Researcher: What is the target, and where does the binder sit?

Modeller: It is a laminin G-like domain of human cadherin EGF LAG seven-pass G-type receptor 3. The site spans strands and neighbouring loops, mixing exposed hydrophobic side chains with charged ones.

Researcher: The target sequence is: PHHFRGNGTLSWNFGSDMAVSVPWYLGLAFRTRATQGVLMQVQAGPHSTLLCQLDRGLLSVTVTRGSGRASHLLLDQVTVSDGRWHDLRLELQEEPGGRRGHHVLMVSLDFSLFQDTMAVGSELQGLKVKQLHVGGLPPGSAEEAPQGLVGCIQGVWLGSTPSGSPALLPPSHRVNAEPGC

The starting design, a helical minibinder of 94 residues, is: SRARAKLQAVRVIRDILAEESDEAYHLVWLAAREERRRRGRITAESLMRIVARVLLETSPRAREFLREARRRLRRLGPLGRGALRGIDRAERER

Backbone model:
Amino acid sequence: PHHFRGNGTLSWNFGSDMAVSVPWYLGLAFRTRATQGVLMQVQAGPHSTLLCQLDRGLLSVTVTRGSGRASHLLLDQVTVSDGRWHDLRLELQEEPGGRRGHHVLMVSLDFSLFQDTMAVGSELQGLKVKQLHVGGLPPGSAEEAPQGLVGCIQGVWLGSTPSGSPALLPPSHRVNAEPGC
Amino acid sequence: SRARAKLQAVRVIRDILAEESDEAYHLVWLAAREERRRRGRITAESLMRIVARVLLETSPRAREFLREARRRLRRLGPLGRGALRGIDRAERER
């Protein structure tokens, strides 16, 4: 695990070795008492992002596509800023019974005890995953960066099978994120 | 509240799984995913049944973990009863 103090980030750079697939799985566990903070951001293709963050103590997930369209989900079933570990999993999947090539993102918390889905269209499959940021976003050109997390994160992984072991390579870059929690 | 009771049961589950087996952690997620697809929801009882079954199949310390889980769940009183039934069902199904 890593401890974040509001100004920290772990980052991975993937080169050309990782692409968004359908199905696709992402996961982490986190612990915080803060009501705002970045959990993770995936940057794919030239202009697409997935951002998981806390908003008013609730899990918020936003997918922005290269077209500029955004899909947003607020998981309002449970407050997660309670100082306890919560397990998060995201799954990009084909829309059940829907139009071919249309996808949904399923957001599951605490082993699917709390769950919701949102439509994300068809633009994401095959995009190259460029970067993953955890705990905060790097300083950059963005004028208003989301608040960095005050709390702990562990067990970060992504993969194309639901049973994958979470074994990411060490981060490419670590800023103000201390090992341990 | 009911949400807090469910979260407390899940925290017992989380503590046991996080300490003892990455394999069990992922198997629980897989089984819970399938249970939710099939039934439309997952409850503290069904989740704890899944956890207990995975532990019994994969962990040489399963009985130790399930004794500790029962101890914690009994302290929750009525709020722990669903999860306790889950353990009982998993042990019967074995």

Modeller: All structures and binding effects here are computed, not measured.

Researcher: Binder R33, on helix 2, forms a salt bridge with target E91. Does predicted binding get worse or better with R33W?

Modeller: Much worse, most likely. Tryptophan lies against target Y25 and P162 and hydrogen-bonds to E91, but the binder shifts. A neutral hydrogen bond seems a poor substitute for the charge pair.

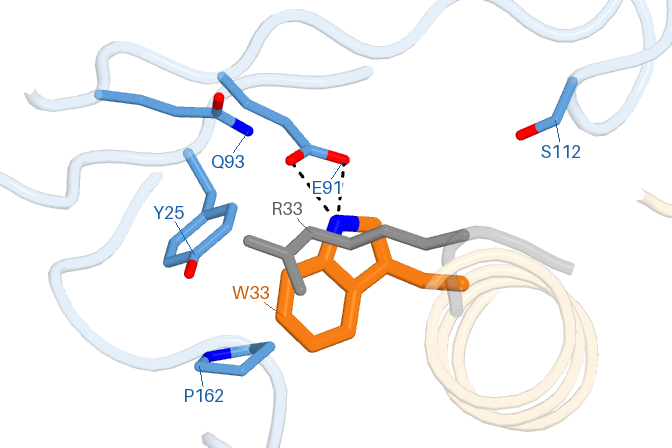
R33W, with the old side chain gray, the new one orange, and target residues including Y25, E91 and P162 blue. Each close-up shows one of several predicted models, with close polar atoms joined by dashes; the text goes by what most predictions agree on, which may be fewer bonds.

Researcher: Binder L7, on helix 1, rests against target V78 and F114. After L7H, does modelled binding go down?

Modeller: Yes, it is predicted to fall sharply. Histidine finds no stable partner, and binder R14 loses its salt bridge to target D87. The polar ring probably suits this greasy patch poorly.

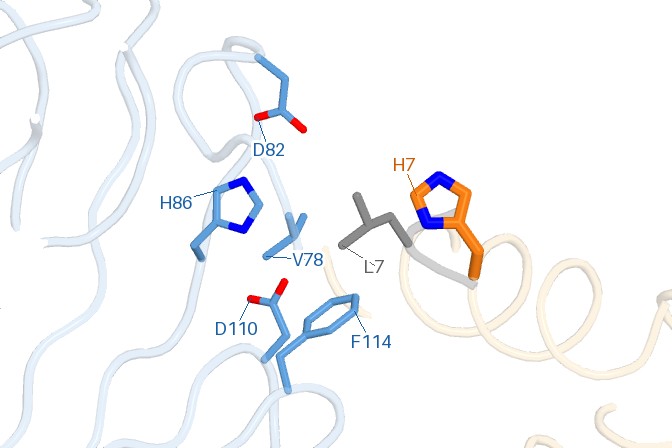
L7H with target V78 and F114.

Researcher: Binder W29, on helix 2, covers target D87, R89, S108 and F111. Is the W29Y variant expected to bind less well than the incumbent, our best design so far?

Modeller: Yes, less well in the prediction. Tyrosine keeps target R89 and hydrogen-bonds to E91, but gives up the other contacts. Its smaller ring apparently covers too little surface.

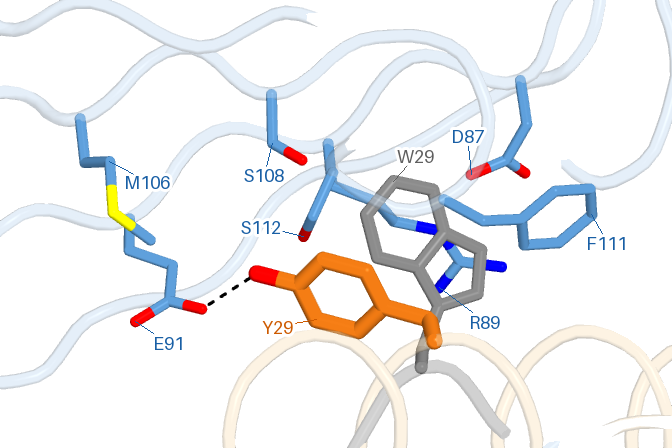
W29Y with target D87, R89, E91 and F111.

Researcher: Binder I42, in a loop, touches target S112 and L113. Is I42Y likely to make the binder stickier?

Modeller: No, it is predicted to be less sticky. Tyrosine instead meets target F111 and hydrogen-bonds to its backbone, while the binder repositions. The ring may be too bulky for the original fit.

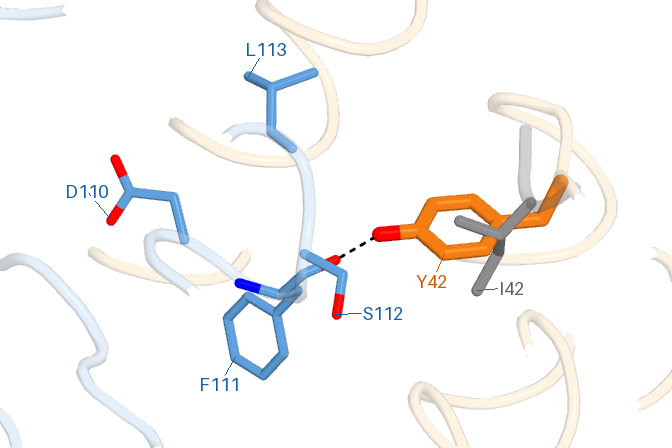
I42Y with target F111, S112 and L113, the old binder overlaid on the new pose.

Researcher: Back to binder W29 and its spread from target D87 to F111. Is W29A a stronger predicted binder than the incumbent?

Modeller: No, it is computed to be far weaker. Alanine still touches target R89 and F111 but loses D87 and S108. It fares worse than tyrosine, suggesting that side-chain area matters here.

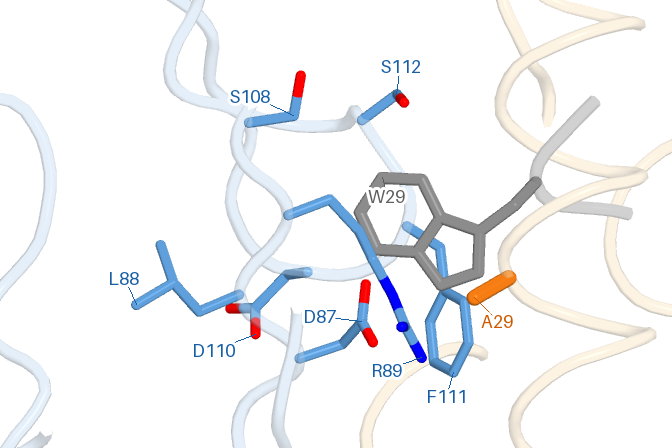
W29A with target D87, R89, S108 and F111.

Researcher: Binder A32, on helix 2, sits against target F111. Is binding expected to get worse or better with A32L?

Modeller: Worse, most likely. Leucine touches the same residue, but the binder moves and its H26 loses a hydrogen bond to target R89. There may be room for only a small side chain.

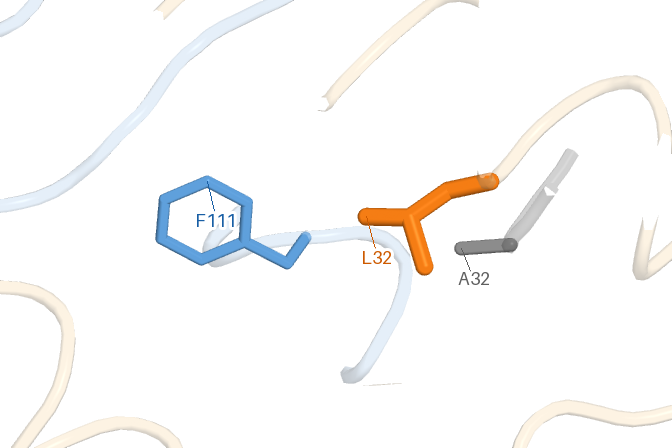
A32L with target F111.

Researcher: L7R replaces the binder leucine beside target V78 and F114. Does predicted binding drop after that swap?

Modeller: Yes, it drops. Arginine contacts target L113 and F114 in a shifted pose. Its long carbon stem may partly mimic leucine, which would explain why it costs less than histidine.

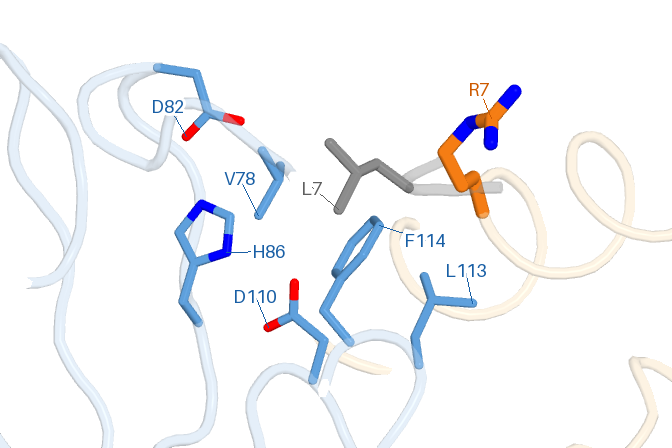
L7R with target V78, L113 and F114.

Researcher: R33H replaces the binder arginine paired with target E91. Does this variant bind less well than the incumbent in the model?

Modeller: Yes, far less well, as modelled. Histidine touches target Y25, the salt bridge disappears and the pose changes. Like the tryptophan swap, this points to a need for a long, positive side chain.

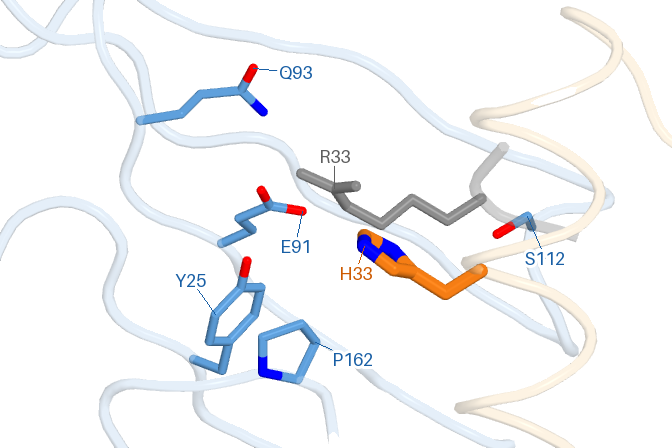
R33H with target Y25 and E91.

Researcher: Binder H26, on helix 2, hydrogen-bonds to target R89. Would you expect H26V to make the binder stickier?

Modeller: No, I would expect it to be much less sticky. Valine only grazes target P162, and the binder settles differently. Its side chain cannot hydrogen-bond, so an anchor is probably lost.

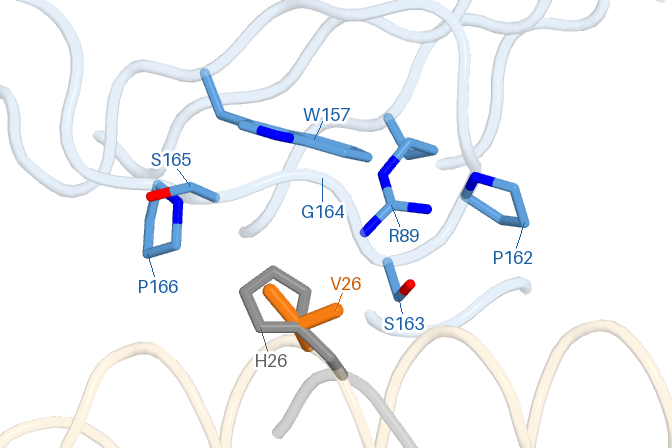
H26V with target R89, W157 and P162.

Researcher: Binder T43, in a loop, just brushes target L113. Is T43Y predicted to bind more strongly than the incumbent?

Modeller: No, more weakly. Tyrosine makes no lasting target contact, yet the pose shifts. The local contacts do not explain this result.

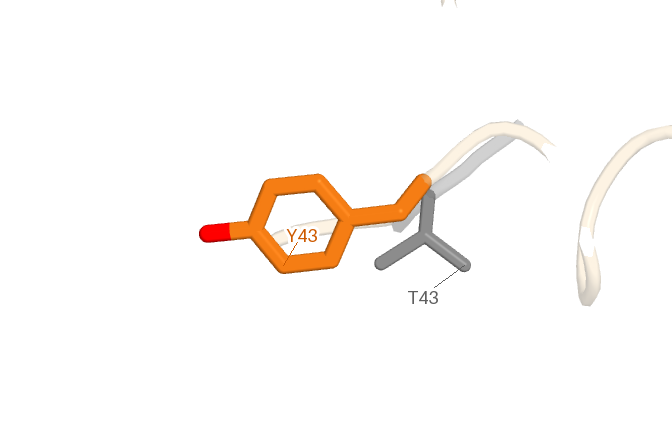
T43Y, with the old binder overlaid on the new pose and no target residue near enough to draw.

Researcher: Binder Y25, on helix 2, hydrogen-bonds to target D87 and lies against it and F111. After Y25R, does computed binding go down?

Modeller: No, it is predicted to go up, and this variant replaces the starting design as the incumbent. Arginine touches target Q154, while binder R14 gains a hydrogen bond to target H86 and a salt bridge to D110. The benefit may come from that rearrangement, or from positive charge near acidic target D87.

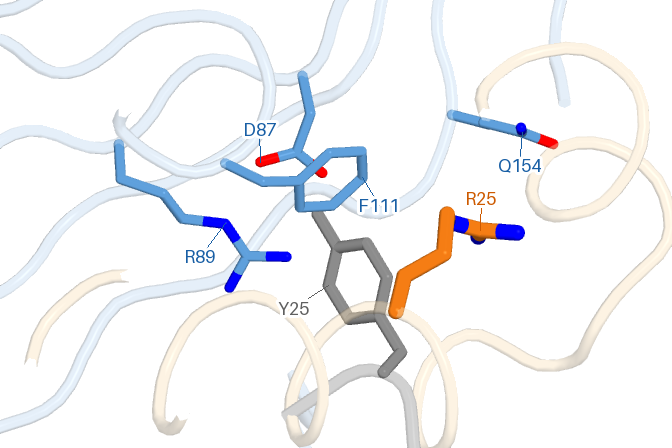
Y25R with target D87, F111 and Q154.

Researcher: Binder R14, on helix 1, now bonds to target H86, D110 and the W85 backbone, close to target R84. Does adding R14N make predicted binding worse or better?

Modeller: Far better, most likely, so R14N/Y25R becomes the incumbent. Asparagine keeps the bond to the target W85 backbone, packs against that residue and hydrogen-bonds to D110. Binder L7 also regains target F114. The short, neutral amide probably satisfies these polar partners without being repelled by target R84.

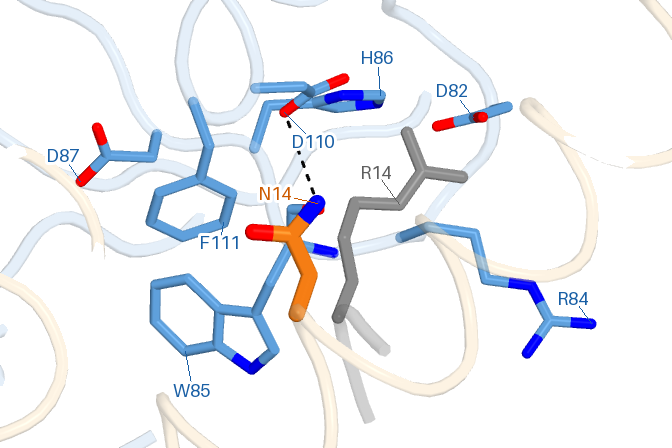
R14N with target R84, W85, H86 and D110.

Researcher: Binder R11, on helix 1, lies against target R84, positive beside positive. Is R11E expected to bind less well than the incumbent?

Modeller: Yes, less well in the prediction, although glutamate forms a salt bridge with target R84. Binder R25 loses contact with target A29 and D87, and binder D22 with target G155. Those losses may outweigh the new pair.

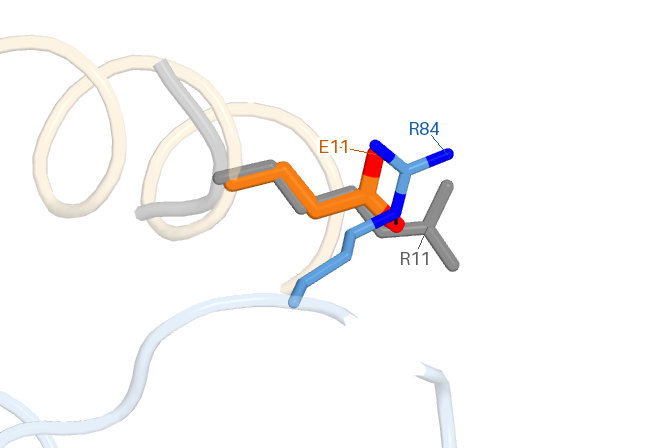
R11E with target R84.

Researcher: In the incumbent, binder I42 only skims target F111 and S112. Is I42V likely to make the binder stickier?

Modeller: No, the prediction is less sticky. Valine contacts target L113, but binder A18 loses a backbone hydrogen bond to target Q154. With tyrosine also unfavourable, isoleucine's size may help seat the binder, though the link to that distant loss is unclear.

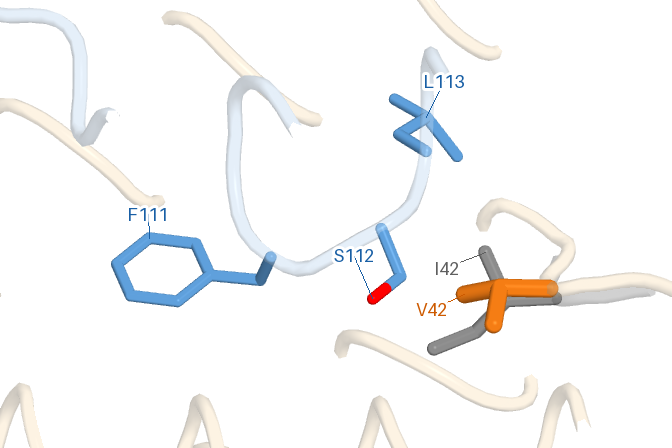
I42V with target F111, S112 and L113.

Researcher: Binder K6, on helix 1, leans on target L113. Is K6A a stronger modelled binder than the incumbent?

Modeller: Yes, it is predicted to be stronger, and the swap is kept. Alanine still touches target L113, while binder N14 gains contact with target H86 and binder I42 with target S112. A methyl group seems enough for this hydrophobic neighbour, and dropping the long, charged chain may let the interface settle.

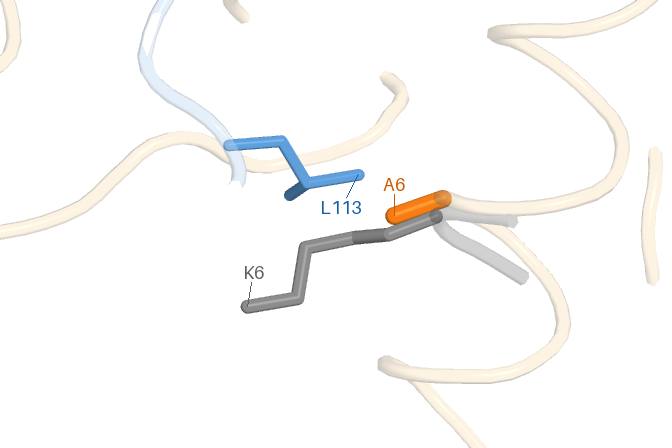
K6A with target L113.

Researcher: Which design comes out best overall?

Modeller: K6A/R14N/Y25R, which is predicted to bind far better than the start and has a confidently modelled interface. Its sequence is: SRARAALQAVRVINDILAEESDEARHLVWLAAREERRRRGRITAESLMRIVARVLLETSPRAREFLREARRRLRRLGPLGRGALRGIDRAERER

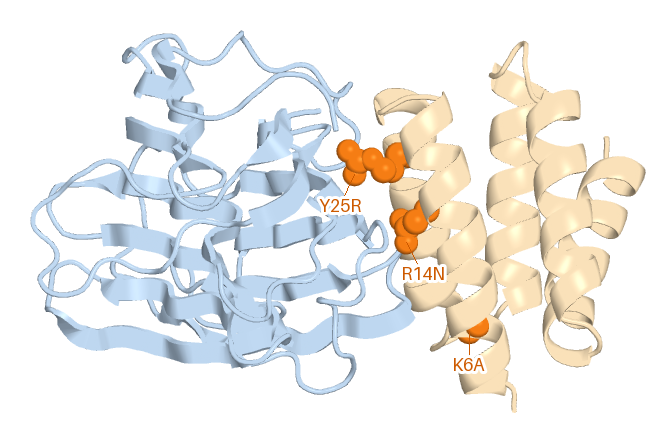
The whole final complex, with the target pale blue, the binder pale orange and the side chains that differ from the start as orange spheres.

Researcher: What does this target want from a binder?

Modeller: The predictions favour hydrophobic cover for target F111, L113 and F114. Binder I13, L17, V28, A32 and L47 surround the first, A6, V10 and I42 meet the second, and L7 meets the third. Size matters: alanine is preferred at binder positions 6 and 32, leucine at 7 and isoleucine at 42.

Beside that patch, they favour a broad tryptophan at binder position 29 and well-matched polar groups. Binder N14 offers a neutral amide to target D110 and the W85 backbone, and binder H26 hydrogen-bonds to target R89. In the final model, binder R25 pairs with target D87, and binder R33 with target E91.

They argue against shrinking binder W29, removing the charge at 33 or the hydrogen bonding at 26, putting polar residues at 7, or adding bulk at 32, 42 or 43. Charge matching alone is an unreliable guide: near target R84, a neutral residue at binder position 14 is predicted to help greatly, while an acidic one at 11 is predicted to hurt.